Mutating a minibinder against the copper chaperone PCu(A)C

The binder covered a patch of β-strands and flanking loops on the bacterial copper chaperone PCu(A)C. Methionine, isoleucine and leucine side chains made much of this surface hydrophobic, while charged residues and loop backbone offered polar partners.

The target sequence was: MLILFWLKNESKTSNFKISLLKKLLIIFFFISCSKKEGIEITNAYGRIGIKGGTSAVFMKIRNYGQIDTLYEVHCDCSEISEIHQTFKEGDKLGMKKVDFIEIKDNFELKPLSYHIMLINLKKDLNENDTIKIELKFKKNGEKLIKIPIKRL

The 92-residue starting binder was: EEEEEEEEEKRRLRIRAKLLMIFDFLQQGEISYEQAKSILQANGLSSLEPAVHKANQYYKQEKKGKKTGKNIDISRFVDKLAEEYFEEQEEQ

Predicted structure:
Amino acid sequence: MLILFWLKNESKTSNFKISLLKKLLIIFFFISCSKKEGIEITNAYGRIGIKGGTSAVFMKIRNYGQIDTLYEVHCDCSEISEIHQTFKEGDKLGMKKVDFIEIKDNFELKPLSYHIMLINLKKDLNENDTIKIELKFKKNGEKLIKIPIKRL
Amino acid sequence: EEEEEEEEEKRRLRIRAKLLMIFDFLQQGEISYEQAKSILQANGLSSLEPAVHKANQYYKQEKKGKKTGKNIDISRFVDKLAEEYFEEQEEQ
């Protein structure tokens, strides 16, 4: 009687532990695979520069939510912070200041496209320094990020 | 007047910024020398094409033969070029 009860209890406990472990793995799987929210910024970096000169900031922006607008950028490291676009007109490349960027799902700030210009640097930006960039989005609000300064 | 001086200073700073970006793109290989010339032309900076050519030749030589910590200080190079450009424009 007690041996049979013990075997049933042990088997039931073993199956319960396996079922609970599988349930925990499934929950962990869902948590690990859950949809990211808001704005995610990756691969962000700035260029070296000297006081009074210019730097540029590049990054990858992922928007997991509703379409948003990046409308303002700021760094205490420069007198002027602006969003610029490199564009092609026929066989020529041009550059202009733009007022905003619409962020639908993926957007990359890169040398031959959109980038952040830091104009009239207040100090030298040397390799491996870090700077803080403030990004203002209409829906997601302000994002303050720390980025490394790179030579390349 | 004071407002005009501030706008002219901002214009000069933006031209310097464009030059720095062009040289940086060229050094990185993100644009070709021909693309750099096109950007200079589109911005009224064609007189600086010889300087971009010289910088391009320097970058090619550095990639071929030297792995040194000695790099051109591009910011100072561009600042010098920008000042020479603005002085020439004022004389004309």
């Amino acid at each position: 009687m007690l041996i049979l009860f013990w075997l049933k209890n042990e088997s039931k406990t073993s199956n319960f532990k396996i079922s609970l472990l599988k349930k925990l793995l499934i929950i962990f799987f869902f948590i690990s695979c859950s949809k990211k929210e808001g704005i995610e910024i990756t691969n962000a970096y700035g260029r070296i520069g000297i006081k009074g000169g210019t730097s540029a900031v590049f990054m990858k922006i992922r928007n997991y939510g509703q379409i948003d607008t990046l409308y303002e950028v700021h760094c205490d490291c420069s007198e002027i912070s602006e969003i610029h676009q490199t564009f092609k007109e026929g066989d020529k490349l041009g550059m202009k200041k733009v007022d905003f960027i619409e962020i639908k799902d993926n957007f990359e700030l890169k040398p031959l496209s959109y980038h952040i210009m830091l104009i009239n640097l207040k100090k030298d930006l040397n390799e491996n320094d870090t700077i803080k960039i403030e990004l203002k989005f209409k829906k997601n609000g302000e994002k303050l990020i720390k980025i490394p300064i790179k030579r390349l | 007047e004071e407002e005009e001086e501030e706008e002219e200073e901002k214009r000069r700073l933006r031209i310097r910024a464009k030059l720095l970006m062009i040289f940086d793109f060229l050094q990185q290989g993100e644009i070709s020398y021909e693309q750099a010339k096109s950007i200079l032309q589109a911005n009224g900076l064609s007189s600086l094409e010889p300087a971009v050519h010289k910088a391009n030749q320097y970058y090619k030589q550095e990639k071929k033969g030297k792995k040194t910590g000695k790099n051109i200080d591009i910011s100072r190079f561009v600042d010098k070029l920008a000042e020479e450009y603005f002085e020439e424009q004022e004389e004309q």

All structures here were computed rather than measured, and each effect on binding was a judgment drawn from how a structure prediction model rated the interface.

The binder's helix 1 lay across the target's strands, helix 2 met the region around target Leu93, and helix 4 reached target Ile50. Each mutant was made from the best design so far, called the template, and compared with it.

Lys10→Leu changed a helix 1 residue that only grazed target Ile80. Predicted affinity was about the same, and the mutation was not kept. Leucine packed against Ile80, but binder Leu20 lost contact with target Gly53, perhaps offsetting the gain.

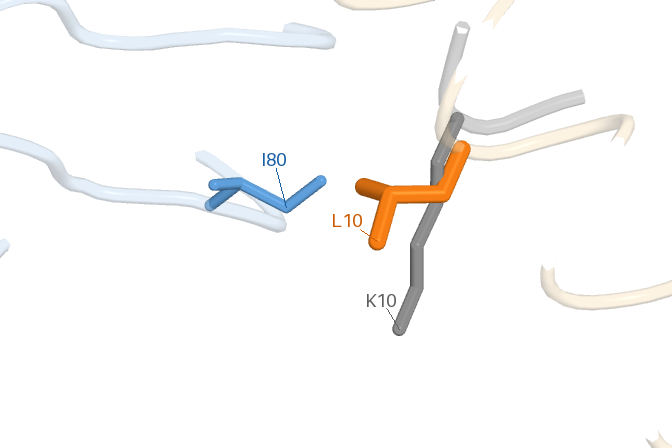
Lys10→Leu is shown with the old side chain in gray, the new one in orange and target Ile80 in blue. Only one of the repeated predictions is pictured each time, with dashes for its possible hydrogen bonds; the text follows the consensus of the predictions, so the two can differ.

Ser38→Arg replaced a helix 2 serine that rested on target Lys92 and hydrogen-bonded to the backbone of Leu93. Predicted affinity decreased. The mutant could not be placed reliably, but a long, positive side chain plausibly fitted poorly so near the backbone and a lysine.

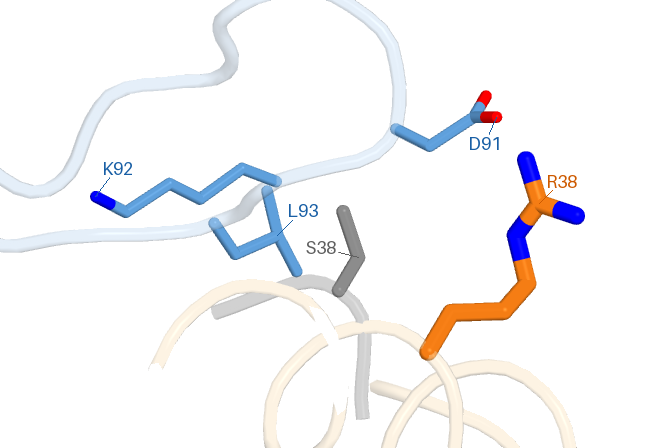
Ser38→Arg is shown with target Asp91, Lys92 and Leu93.

Ile39→Gln altered the next residue, which packed against target Leu93. This mutant was expected to be a weaker binder. Its position on the target was uncertain, though a polar amide would probably be a poor partner for leucine.

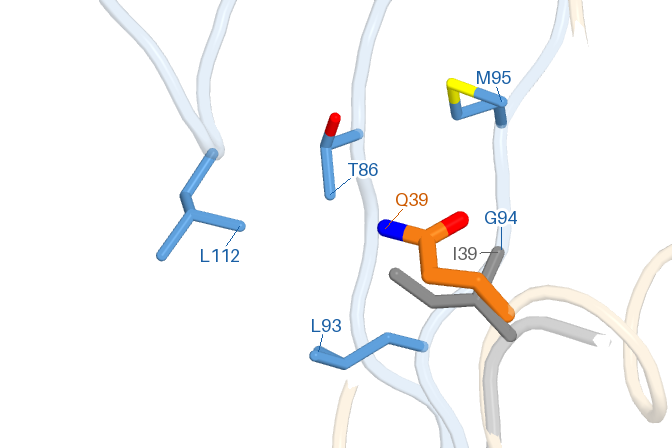
Ile39→Gln appears beside target Leu93, Gly94 and Met95.

Ala17→Tyr put a ring in place of a helix 1 methyl group that sat against target Thr54 and Ile119. The predicted effect was negative. No dependable arrangement emerged; the likely problem was too little room between helix and strands.

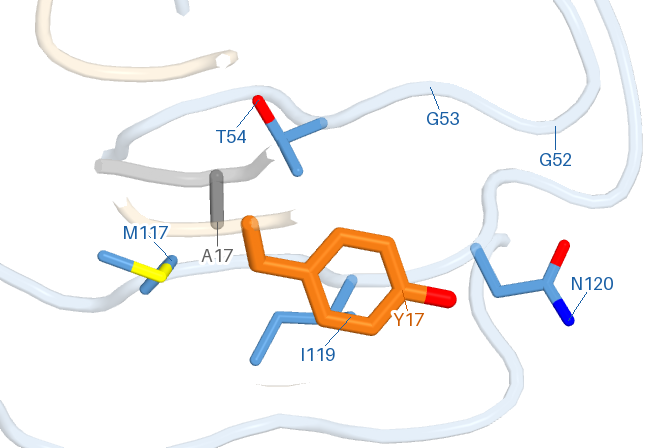
Ala17→Tyr is drawn with target Thr54, Met117 and Ile119.

Asp79→Met changed a helix 4 residue that just brushed target Ile50. Predicted affinity increased greatly, and this mutant became the template. Methionine packed against target Ile50 and Gly52, probably because a flexible, nonpolar chain could cover this loop as a short carboxylate could not. Binder Met21 also reached target Thr54, and binder Gln28 hydrogen-bonded to the backbone of target Leu152.

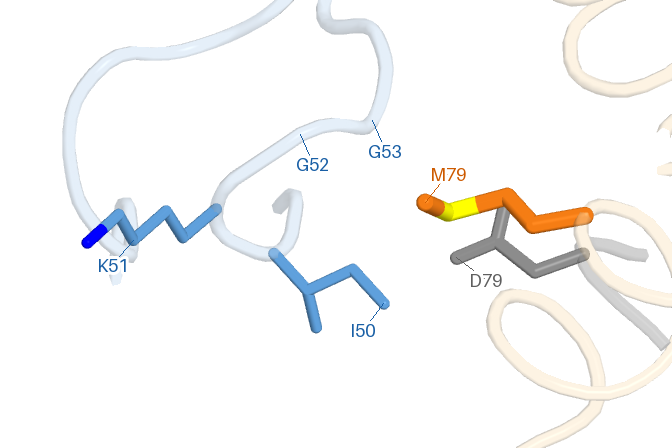
Asp79→Met is shown beside the target loop from Ile50 to Gly53.

Arg16→Ser and Phe25→Leu came together in helix 1. The arginine had hydrogen-bonded to target Asn120 and the Gly52 backbone, while the phenylalanine lay on target Met95 and Pro111. Predicted affinity was far lower. The binder shifted, with Ser16 scarcely reaching target Thr54 and Leu25 touching Pro111 and Leu112 but not Met95. Losing the hydrogen bonds, the ring or both could have been responsible.

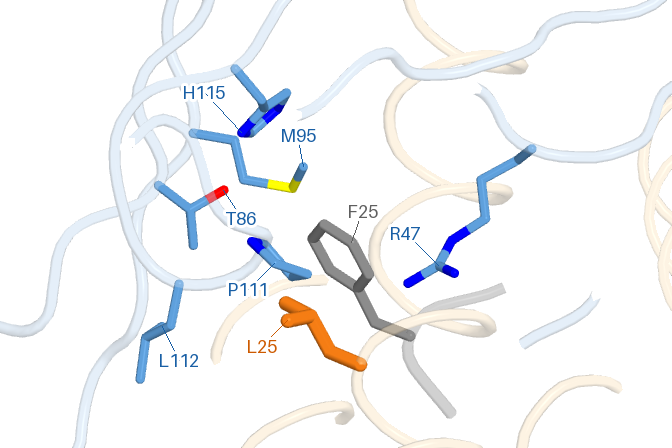
Phe25→Leu appears with target Met95, Pro111 and Leu112.

Ala17→Phe was paired with Glu30→Pro. The alanine touched target Thr54 and Ile119; the glutamate, in the loop after helix 1, formed a salt bridge with target Arg47 and rested on Pro111. The pair was far inferior by the score, and its placement was unreliable. Crowding at position 17 would agree with the tyrosine result, although proline may also have distorted the loop.

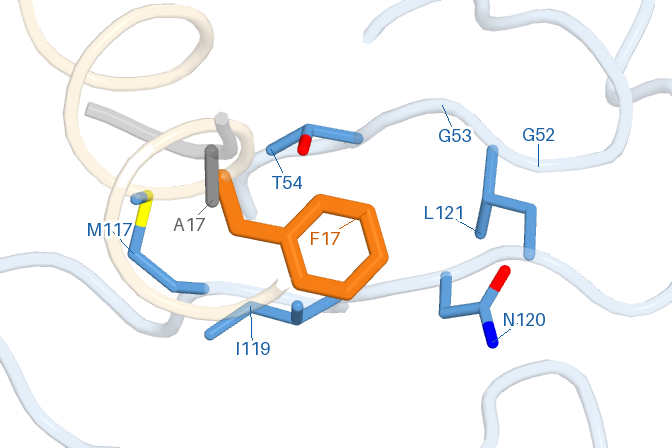
Ala17→Phe is overlaid on the template's pose, near target Thr54, Met117 and Ile119.

Lys10→Leu was tried on the Met79 template, where the lysine already packed against target Ile80. Predicted affinity hardly moved, and lysine stayed. Leucine made the same contact, suggesting that either hydrocarbon chain served. At target Arg47, binder Gln28 gained packing while binder Glu30 lost its salt bridge.

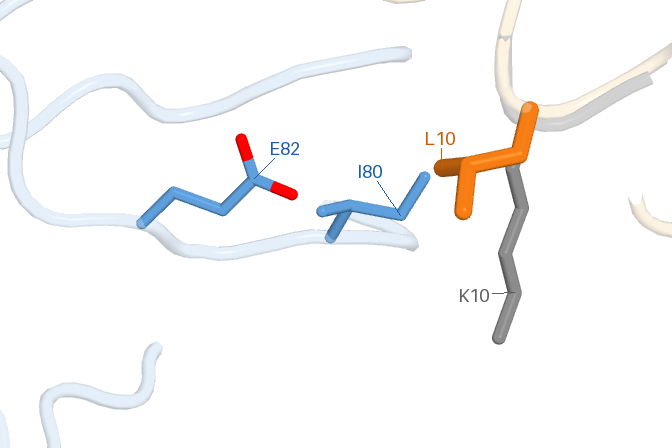
Lys10→Leu is drawn with target Ile80 and Glu82.

Phe25→Tyr and Asp73→Ser changed the ring lying on target Met95 and Pro111, and a helix 4 residue with no consistent target contact. Predicted affinity was higher, and both mutations entered the template. Tyrosine kept the old contacts, added packing on target Thr86 and Leu112, and hydrogen-bonded to Thr86 and the Leu112 backbone. Ser73 found no steady partner. The new hydroxyl therefore offered the likelier explanation, but neither mutation was tested alone.

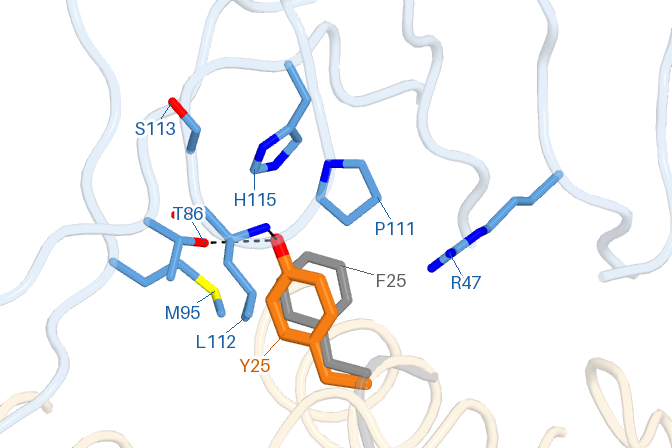
Phe25→Tyr is shown among target Thr86, Met95, Pro111 and Leu112.

Ser75→Asn enlarged a helix 4 residue that lay against target Ile50. The mutant was expected to bind more weakly. Asparagine still touched Ile50, so the contacts did not explain the result.

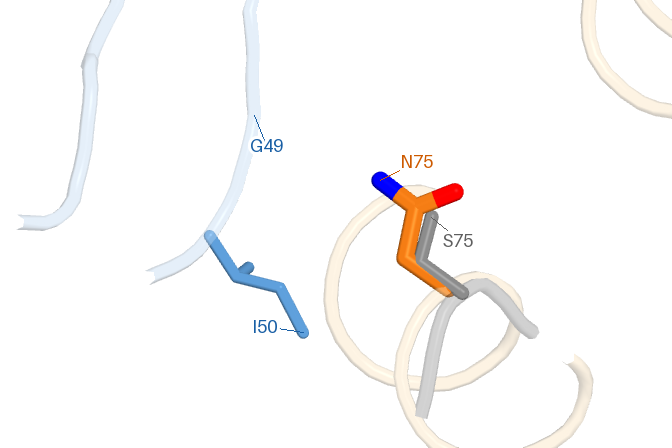
Ser75→Asn appears beside target Gly49 and Ile50.

Ile39→Val shortened a helix 2 side chain that now touched target Leu93 and Met95. The predicted effect was neutral, and isoleucine was retained. Valine preserved both contacts. Taken with the glutamine mutant, this suggested that nonpolar character mattered more here than exact size.

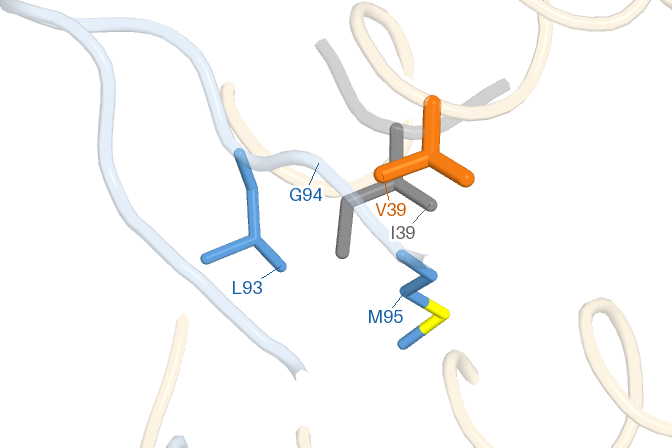
Ile39→Val is drawn with target Leu93, Gly94 and Met95.

Ala17→Met and Ser75→Pro replaced two small residues, the first against target Thr54 and Ile119 and the second against Ile50. Predicted affinity decreased sharply, and the modelled complex was too uncertain to interpret. Even flexible methionine may have been too large at position 17, while proline, lacking a backbone amide hydrogen, could have disturbed helix 4.

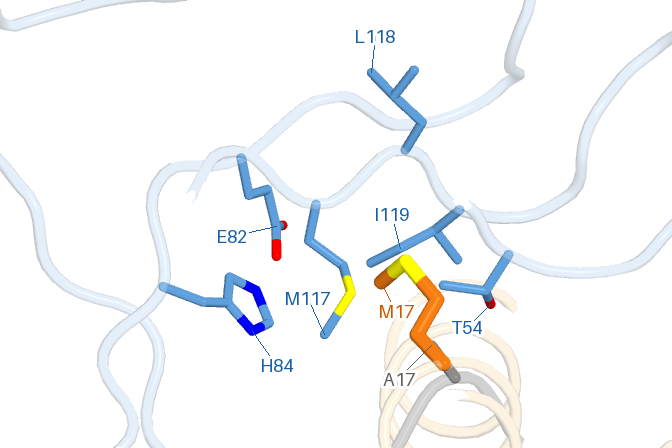
Ala17→Met is overlaid on the template's pose, near target Thr54, Met117 and Ile119.

Arg16→Trp was combined with Glu30→Ser. The arginine hydrogen-bonded to target Gly52 and Asn120, and the glutamate paired with target Arg47 while touching Pro111 and Leu112. This was expected to be a far weaker binder. It had no trustworthy placement, but a rigid indole probably could not reproduce arginine's hydrogen bonds. The serine's share remained unknown.

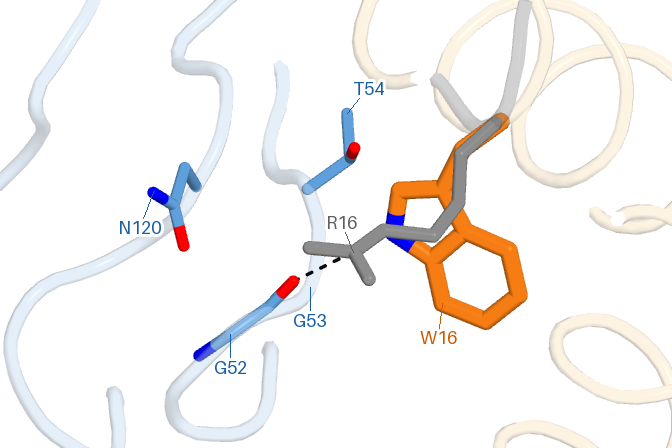
Arg16→Trp is shown with target Gly52, Gly53, Thr54 and Asn120.

Lys18→Pro and Glu30→Gln changed a helix 1 lysine resting on target Met95 and the same Arg47-bound glutamate. The predicted effect was strongly negative. Pro18 still touched Met95, Gln30 kept only target Pro111, and binder Arg16 lost its hydrogen bond to target Asn120. Proline may have strained the main binding helix, though the two effects were not separated.

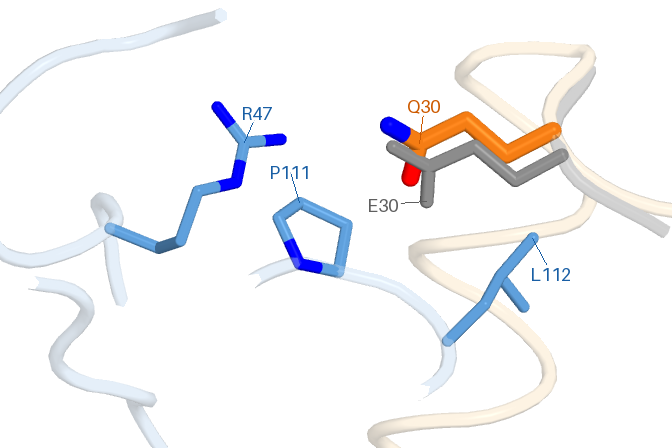
Glu30→Gln appears with target Arg47, Pro111 and Leu112.

Glu30→Lys, made alone, reversed the charge of the residue contacting target Arg47, Pro111 and Leu112. Predicted affinity was essentially unchanged, and the template kept glutamate. Lysine touched only Pro111, and binder Tyr25 lost its contacts with target Thr86. Both the salt bridge and the Thr86 hydrogen bond thus seemed dispensable, which cast suspicion on the partner mutations in the earlier Glu30 pairs.

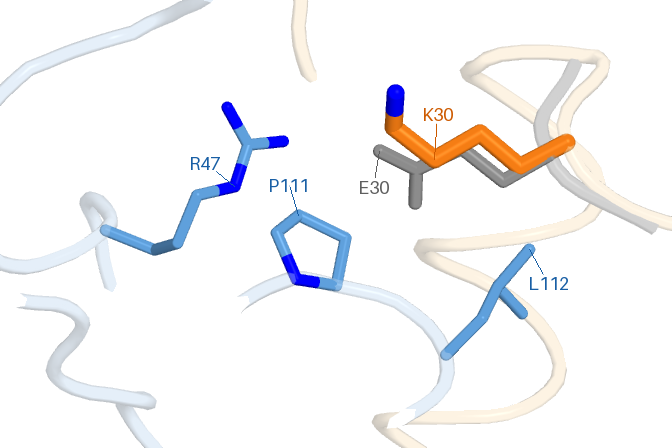
Glu30→Lys is drawn with target Arg47, Pro111 and Leu112.

Ala42→His changed a helix 2 residue that had no lasting contact with the target. The mutant was superior by the score and became the template. Histidine packed against target Phe87 and Gly94, and a backbone hydrogen bond returned between binder Ile39 and target Leu93. The ring apparently spanned a gap that alanine could not, perhaps steadying helix 2 against the target.

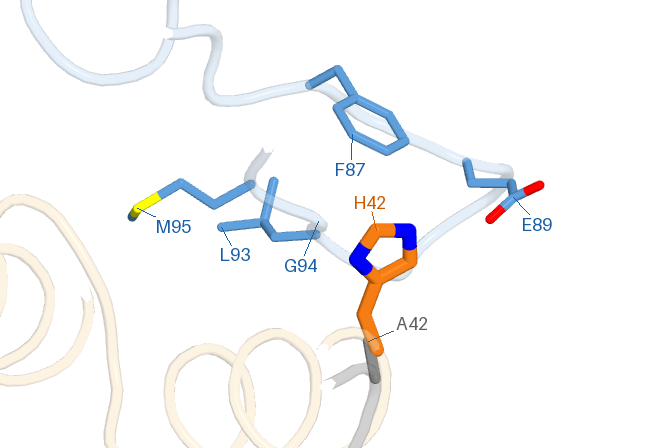
Ala42→His is shown near target Phe87, Leu93 and Gly94.

Asp24→Met replaced a helix 1 carboxylate that packed against target Arg47 and formed a salt bridge with it. Predicted affinity was lower. Methionine kept the packing without the charge pairing, and binder Gln28 lost contact with Arg47 and a hydrogen bond to the target's Arg151 backbone. This salt bridge seemed to matter more than the one from Glu30.

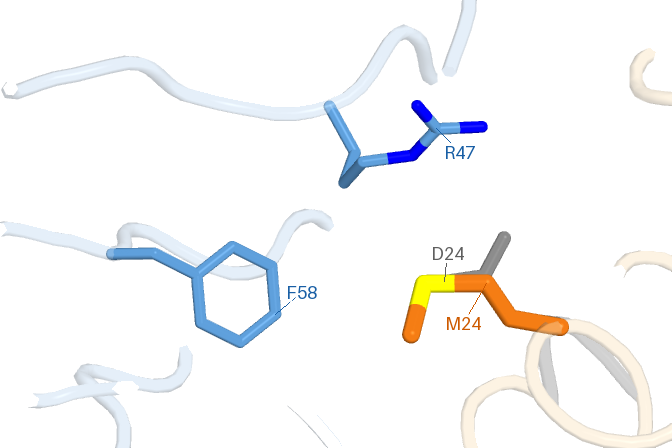
Asp24→Met appears beside target Arg47 and Phe58.

Glu9→Arg and Ser75→Asn altered a helix 1 residue without a regular target partner and the serine on target Ile50. Predicted affinity stayed level, and neither was kept. Arg9 formed a salt bridge with target Glu79, and Asn75 still touched Ile50. However, binder Glu6 came near the like-charged Glu79, and binder Arg16 lost its bond to target Asn120. The new bridge may have balanced these costs and that of asparagine.

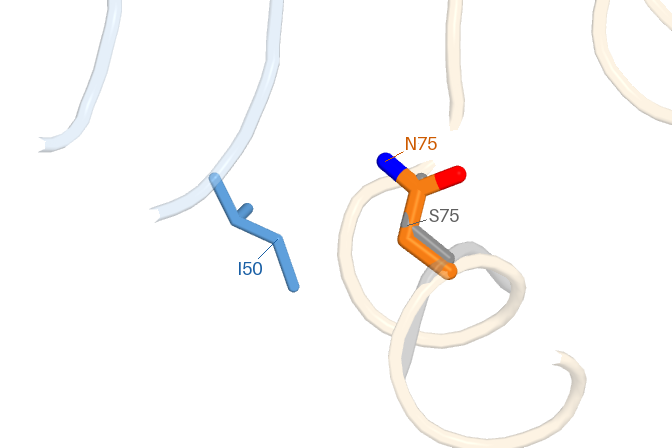
Ser75→Asn is drawn beside target Ile50.

The best design carried Phe25→Tyr, Ala42→His, Asp73→Ser and Asp79→Met. Its interface was confidently modelled, and its predicted affinity was far higher than that of the starting binder.

Its sequence was: EEEEEEEEEKRRLRIRAKLLMIFDYLQQGEISYEQAKSILQHNGLSSLEPAVHKANQYYKQEKKGKKTGKNISISRFVMKLAEEYFEEQEEQ

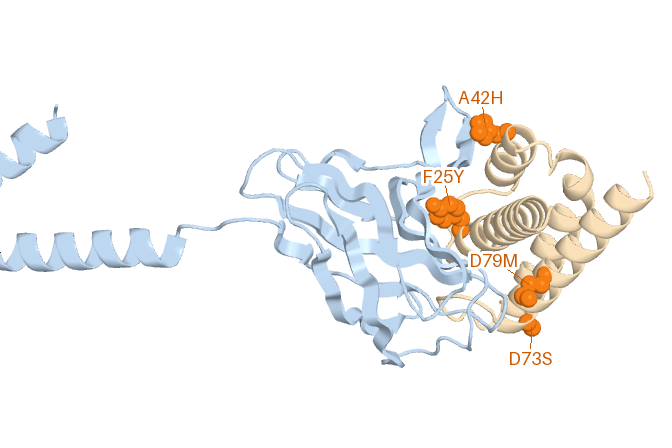
The whole complex is shown with the target in pale blue, the binder in pale orange and the mutated side chains as orange spheres.

The predictions favored a binder anchored by helix 1, with a small residue at position 17 against target Thr54 and Ile119, and an acid at 24 facing target Arg47. Paired mutations suggested keeping arginine at 16 for its hydrogen bonds and tyrosine at 25 against target Met95, Pro111 and Leu112. Binder Met21 sat centrally on the strands but was never varied.

Around that core, the predictions rewarded methionine at 79 on the target's Ile50 loop and histidine at 42 against target Phe87. They preferred isoleucine or valine at 39 and serine at 38 and 75, while positions 10 and 30 tolerated the single changes tried. By these predictions, the things to avoid were bulk at 17, arginine at 38, a polar side chain at 39, loss of the charge at 24 and, probably, proline within the contacting helices.